Nanobody variants against a Flavobacteriales DUF3781 domain-containing protein

The target was a DUF3781 domain-containing protein from Flavobacteriales, possibly a single domain of it: MNIDKTKILNNICYTELVYNRINKKLKSNLTKSEIETMLFDIINETREKFFQKIGKNFYISNTENNIRITINSYTYRIITVDRITKIENKLIKDK

The starting nanobody, numbered sequentially rather than by an antibody scheme, was: EVQLVESGGGVVQPGGSLRLSCAASGFTSNSVIMYWYRQAAGIERELIASINTYGITNYVDSVKGRFTISRDNSENTMYLQMNSLRAEDTGLYYCAALEFIIYSDGSVTAYDYWGQGTLVTVSS

Co-folded model of the target and the binder:
Amino acid sequence: MNIDKTKILNNICYTELVYNRINKKLKSNLTKSEIETMLFDIINETREKFFQKIGKNFYISNTENNIRITINSYTYRIITVDRITKIENKLIKDK
Amino acid sequence: EVQLVESGGGVVQPGGSLRLSCAASGFTSNSVIMYWYRQAAGIERELIASINTYGITNYVDSVKGRFTISRDNSENTMYLQMNSLRAEDTGLYYCAALEFIIYSDGSVTAYDYWGQGTLVTVSS
Repeated sequence: MNIDKTKILNNICYTELVYNRINKKLKSNLTKSEIETMLFDIINETREKFFQKIGKNFYISNTENNIRITINSYTYRIITVDRITKIENKLIKDK
Repeated sequence: EVQLVESGGGVVQPGGSLRLSCAASGFTSNSVIMYWYRQAAGIERELIASINTYGITNYVDSVKGRFTISRDNSENTMYLQMNSLRAEDTGLYYCAALEFIIYSDGSVTAYDYWGQGTLVTVSS
């Protein structure tokens, strides 16, 4: 399935509660604006072949930033992020 | 031309501390992830820590709690504070970076860069 990065970037939205969830998952203390800028940039940097739709959600895996972003595919709401911990060494070898 | 120059390596006793620096120059984009790798004799180069543009860090378990990666984006410098050093931390420490360039057509290219390494020796 070809997932449209531009459509995601144009429609991404946030609920009030997701910011604290993101900081908890990433062990960070970013402001709302910093979180929004970070996730926008990470999505934009990620090649579309690393976008997956599973059920109702898009999953965007960026191994370089060690983050997976989960987005509702109907509403484009950010649901959560997760750390990706075991793929880091492969980045250098894939050049 | 992108350049990464490491400094701060040396000889230290077990339990000691060192602070490594990586001075970076020549990036054309603001989207850069920086890394510390190390290589002990006879072992493959291993990633030990990373820090992205936004300050999100990752560490391998063997250094977690002892090493701290940080960066100063205004000076394009990355640091590795190494505390409670052990003999197994001995090795050649490399700074590495991954720069993302996003073109007007939406395509993304990533370029990696490596420093020459700085030697850390923990004498047992």

All structures and binding outcomes here were predicted, and none was measured.

According to the structural model, Ile33 to Val in CDR1 together with Ile102 to Val in CDR3 increased binding. Val33 still touched target Glu64 but no longer Asn65, while Val102 stayed against target Asn44 and Glu45. Binder Asn52 and Asn58 gained packing, although Asn58 lost its hydrogen bond to target Arg83. Neither shortened side chain could be credited alone, and both were carried into the reference, the best design so far.

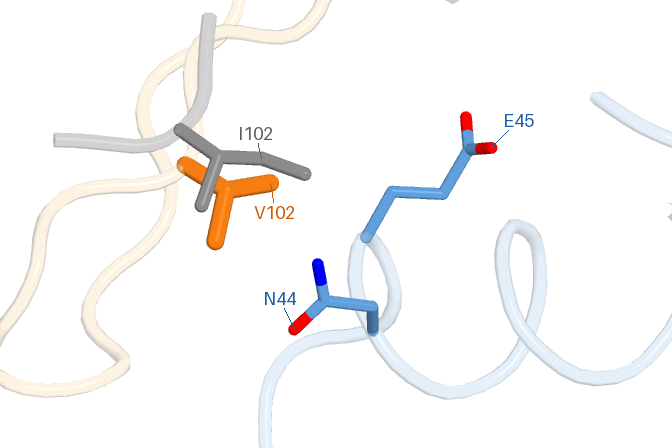
Ile102 to Val beside target Asn44 and Glu45, with the old side chain gray, the new one orange and target residues blue. These views use one predicted model apiece and draw its polar contacts as dashes; the text counts only contacts that most of the models share.

The predicted affinity of the Phe100 to Ile variant came out ahead of the reference. This CDR3 position lay against target Glu45 and Glu64 with either side chain, so the ring seemed dispensable. Binder Asn58 regained its hydrogen bond to target Arg83, while binder Val33, Ser50 and Asn52 lost contacts, leaving no clear cause for the gain. Ile100 was kept.

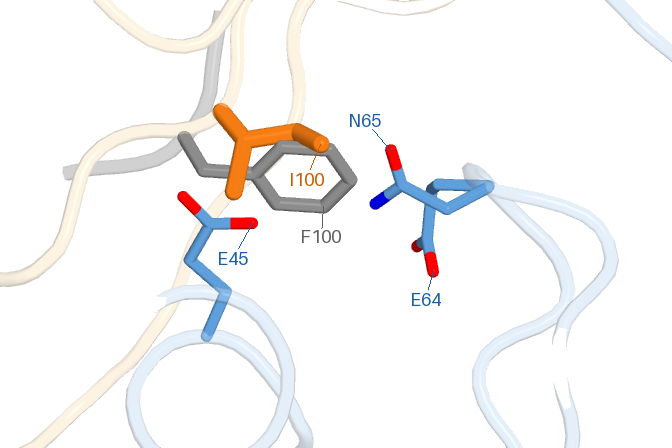
Phe100 to Ile, with target Glu45, Glu64 and Asn65.

The next variant combined Asn58 to Asp in CDR2 with Val108 to Glu in CDR3, and the computed verdict was strongly destabilizing for binding. In the reference, Asn58 met target Arg83 and Ile87, while Val108 rested on target Glu45 and made a backbone hydrogen bond to Arg47. The variant could not be placed reliably. Repulsion between Glu108 and target Glu45 was plausible but unproven, and the pair was dropped.

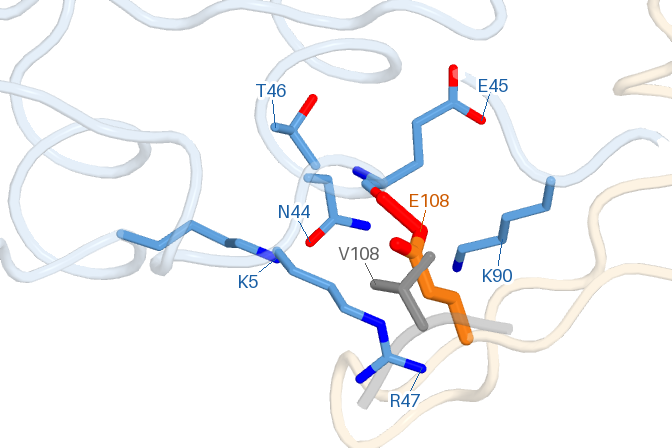
Val108 to Glu, with nearby target residues including Glu45, Thr46 and Arg47.

The variant with Tyr35 to Leu, Asn58 to Asp and Asp112 to Ser was predicted to bind better. Asp58 turned the hydrogen bond with target Arg83 into a salt bridge and stayed against Ile87. Leu35 in CDR1 and Ser112 in CDR3 both gave up contact with target Leu91, though Ser112 still touched Ile92. All three entered the reference. That Asp58 was accepted here cast suspicion on Glu108 in the previous variant.

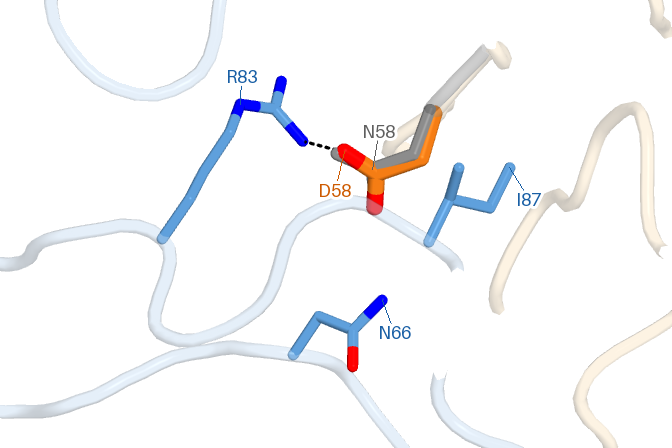
Asn58 to Asp, with target Asn66, Arg83 and Ile87.

With Asp58 to Asn, the modelled complex seemed far more loosely bound. The reversal removed the charge that paired with target Arg83, and no dependable binding arrangement emerged. The salt bridge therefore appeared important in this background, even though earlier designs had managed with asparagine. Asp58 stayed.

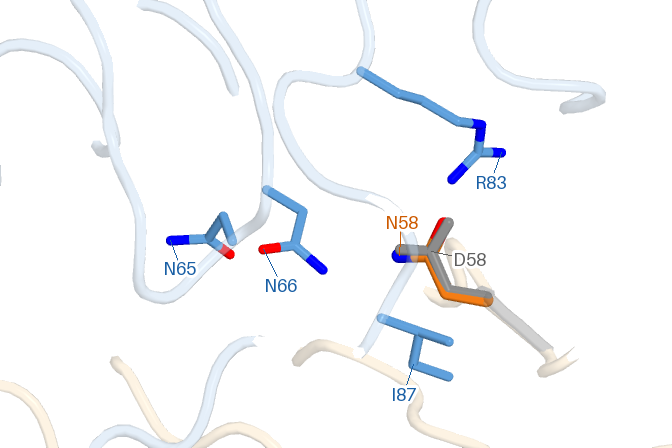
Asp58 to Asn, laid onto the reference pose, with target Asn65, Asn66, Arg83 and Ile87.

Ser31 to Ile and Tyr59 to Val were tried together, and predicted binding dropped sharply. In CDR1, Ser31 had hydrogen-bonded to target Glu45, whereas isoleucine could only lean against it. Position 59 in CDR2 grazed target Ile87 before and after. Exchanging a hydroxyl for hydrocarbon beside a carboxylate was a plausible cost, but the replacements were not separated, and neither was kept.

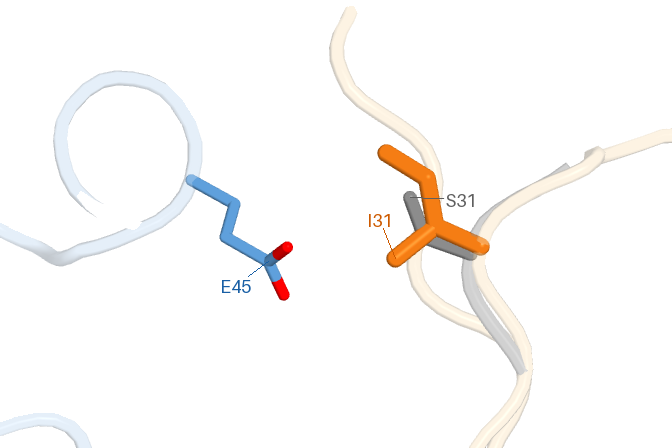
Ser31 to Ile, with target Glu45.

According to the model, Val102 to Tyr greatly decreased binding. Tyrosine retained valine's packing against target Glu45 and added a hydrogen bond to it, but the nanobody shifted. Contacts appeared with target Ile42 and Ile92, while binder Ser31 lost its bond to Glu45, and binder Tyr54 and Leu98 lost packing against target Asp41 and Glu64, respectively. The ring may have been too bulky for the original fit. Val102 remained.

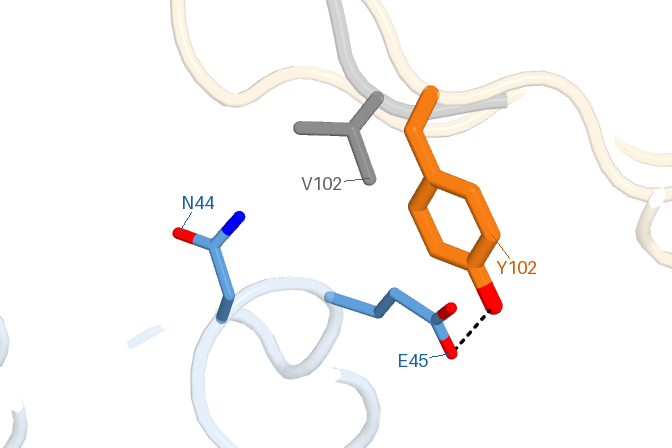
Val102 to Tyr, with target Asn44 and Glu45.

Set against the reference, the computed affinity of the Val108 to Ile variant came out about even. Isoleucine preserved the backbone hydrogen bond to target Arg47 and extended the packing from Glu45 to Thr46 and Arg47. There seemed to be room for another methyl group but no benefit from it, so Val108 was retained.

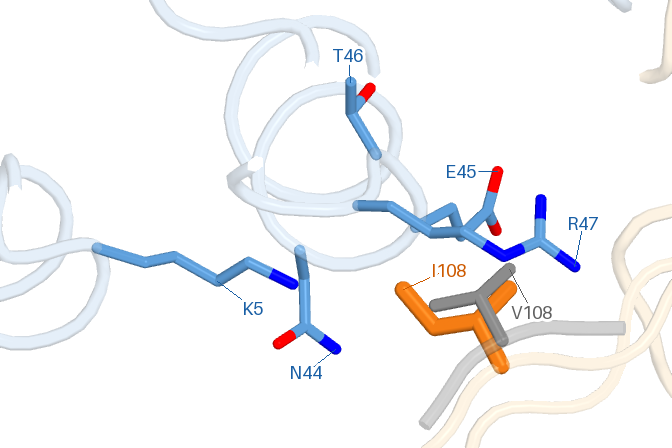
Val108 to Ile, with target Lys5, Asn44, Glu45, Thr46 and Arg47.

For Val33 to Asn, the predicted effect on binding was destabilizing. Valine had only brushed target Glu64 and Asn65. Asparagine hydrogen-bonded to the backbone of Glu64, and binder Ser112 gained a bond to the backbone of target Ile92. These bonds may not have repaid the cost of taking water away from a polar amide. The reference was unchanged.

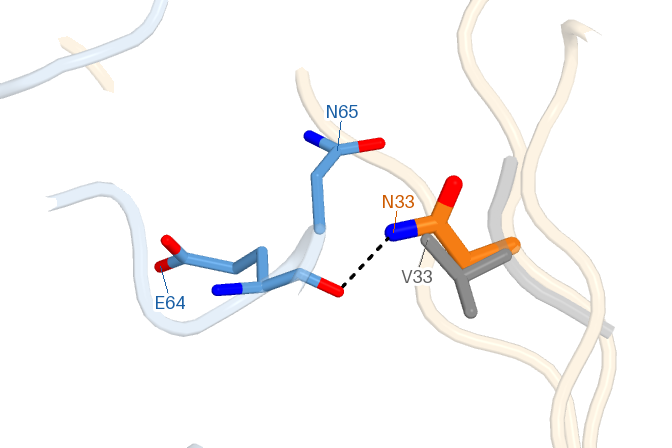
Val33 to Asn, with target Glu64 and Asn65.

The Tyr113 to Phe variant was expected to bind about as well as the reference. Neither ring made lasting contact with the target from this CDR3 position, consistent with the hydroxyl mattering little. The replacement was not adopted.

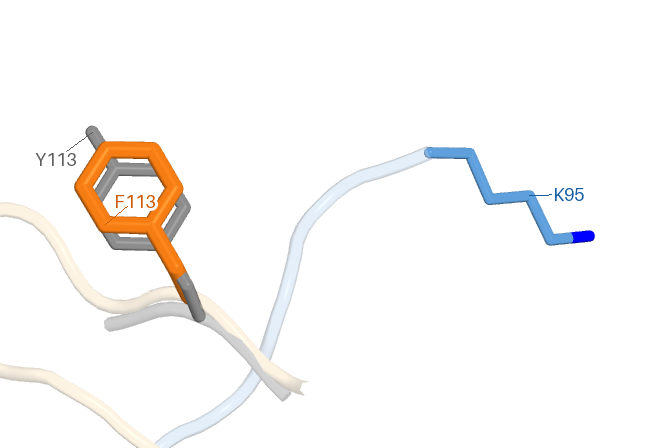
Tyr113 to Phe, with target Lys95.

With Ser50 to Tyr, the predicted complex seemed more tightly bound. The small CDR2 serine had scarcely reached target Ile87. Tyrosine lay against Ile87 and Lys90 and hydrogen-bonded to target Asn66 and Arg83, apparently filling spare space with its ring while bringing its hydroxyl to polar partners. Binder Val33 and Val60 also gained packing, although binder Leu98 left target Leu91 and binder Asp61 came near the similarly charged target Glu88. This variant became the reference.

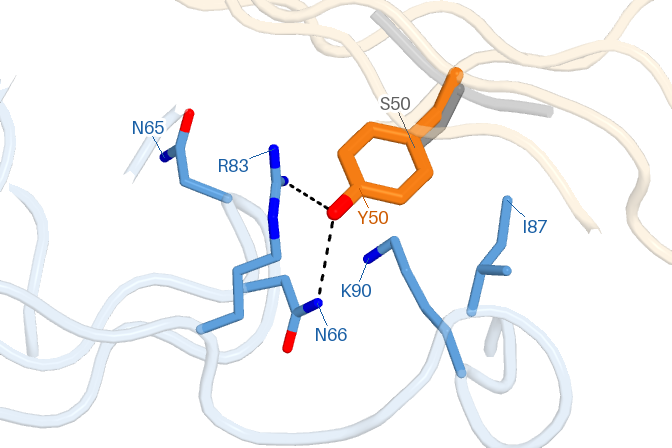
Ser50 to Tyr, with target Asn65, Asn66, Arg83, Ile87 and Lys90.

When Tyr54 to Asp was tried, modelled binding fell steeply. This CDR2 tyrosine had rested on target Met38 and Asp41 and hydrogen-bonded to Asp41. The variant had no trustworthy placement, probably because it both removed the ring and brought a negative charge toward an acidic residue. Tyr54 stayed.

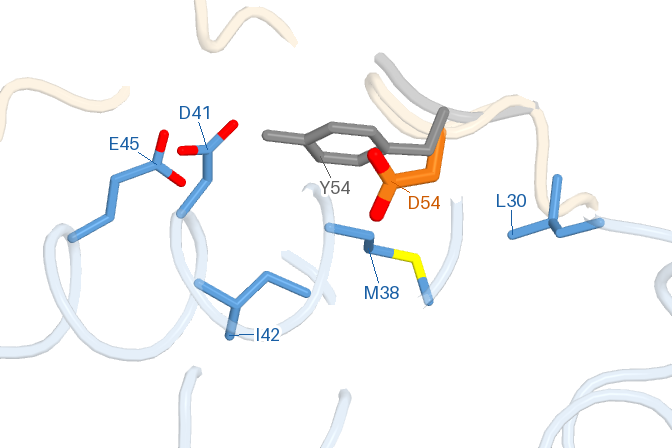
Tyr54 to Asp, laid onto the reference pose, with target residues including Met38, Asp41 and Ile42.

In the structural model, combining Ile100 to Val, Val102 to Arg and Val108 to Gln greatly decreased binding. Arg102 formed a salt bridge with target Glu45, but Val100 lost that residue and touched only Glu64. Gln108 barely reached the target and lacked the backbone hydrogen bond to Arg47. The new charge pair apparently could not offset a looser CDR3 fit, although no single replacement could be blamed. All three were discarded.

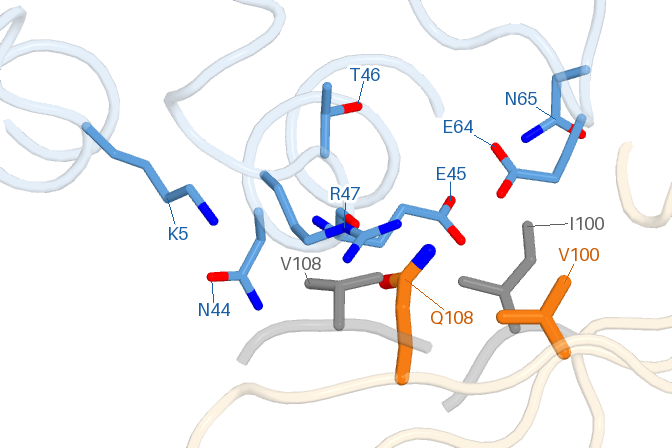
Val108 to Gln and Ile100 to Val, with target residues including Glu45, Arg47 and Glu64.

The predicted affinity of the Leu98 to Asp variant came out behind the reference. Leucine in CDR3 had contacted both target Glu64 and Ile92, whereas aspartate only skimmed Glu64. Binder Leu47 also lost packing against target Ile87 and Lys90, and binder Tyr50 lost its hydrogen bond to target Asn66. A short acid probably suited neither the glutamate nor the nonpolar isoleucine, and Leu98 was kept.

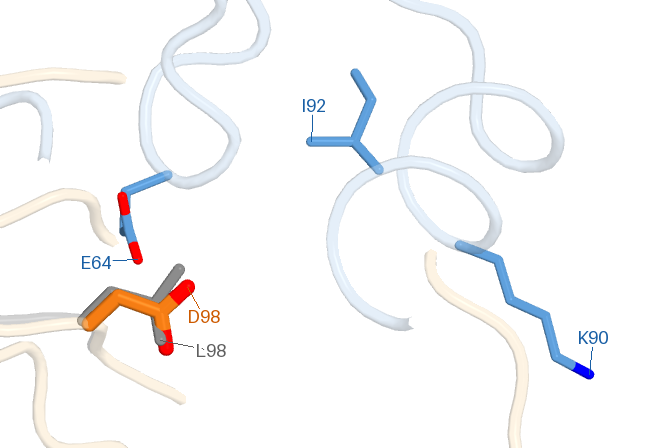
Leu98 to Asp, with target Glu64, Lys90 and Ile92.

For Val108 to Gln alone, the computed verdict was strongly destabilizing for binding. Glutamine still lay against target Glu45 and Arg47, but the backbone hydrogen bond to Arg47 gave way to a bond with the backbone of Glu45. Given that isoleucine had been tolerated, a nonpolar, beta-branched residue may have helped hold this stretch of CDR3 in place. Val108 remained.

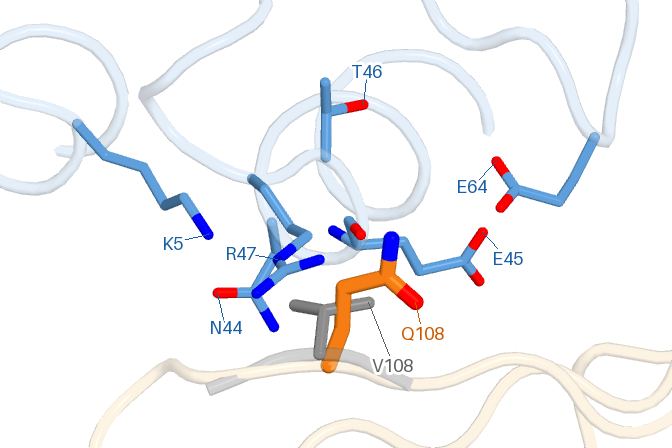
Val108 to Gln, with target residues including Glu45, Thr46 and Arg47.

The Ser112 to Asp variant was predicted to bind worse. Aspartate kept serine's contact with target Ile92 and added a salt bridge to target Lys95. Binder Leu35 and Tyr50 gained packing against target Leu91, while binder Leu47 parted from target Lys90. These mostly added contacts did not explain the decline. Ser112 was retained.

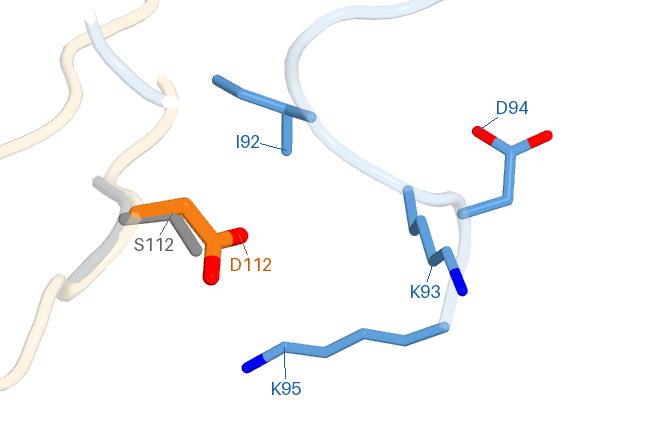
Ser112 to Asp, with target Ile92, Lys93, Asp94 and Lys95.

The best design overall was the variant that introduced Ser50 to Tyr, which also carried Ile33 to Val, Tyr35 to Leu, Asn58 to Asp, Phe100 to Ile, Ile102 to Val and Asp112 to Ser. Its interface was modelled with confidence, and its predicted binding was far better than that of the starting nanobody.

Its sequence was: EVQLVESGGGVVQPGGSLRLSCAASGFTSNSVVMLWYRQAAGIERELIAYINTYGITDYVDSVKGRFTISRDNSENTMYLQMNSLRAEDTGLYYCAALEIIVYSDGSVTAYSYWGQGTLVTVSS

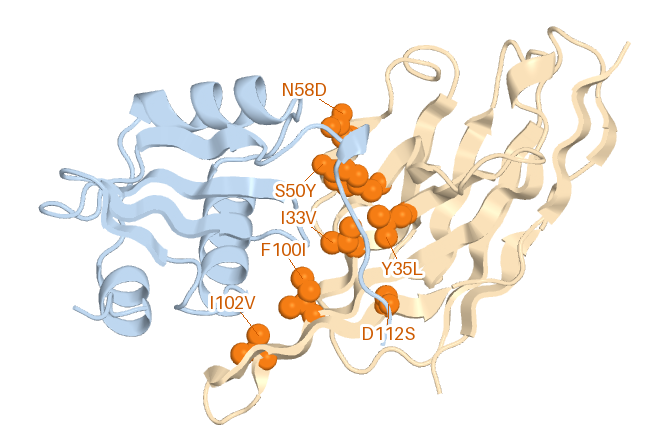
The whole final complex, with the target pale blue, the binder pale orange and side chains that differ from the start as orange spheres.

In CDR2, the predictions favored an aspartate at 58 facing target Arg83, a tyrosine at 50 reaching target Asn66, Arg83, Ile87 and Lys90, and a tyrosine at 54 against the helix bearing target Met38 and Asp41. In CDR3 they favored aliphatic side chains, even beside charged target residues: Leu98 against Glu64 and Ile92, Ile100 and Val102 against Glu45, and valine or isoleucine at 108 with its backbone bonded to Arg47. They also preferred valine at binder position 33, serine at 112 and, less certainly, serine at 31.

The predictions argued against aspartate at binder positions 54, 98 and 112, a bulky tyrosine at 102, and amide side chains at 33 and 108. An added hydrogen bond or salt bridge often came with weaker predicted binding, so it was a poor guide unless the surrounding fit was also considered.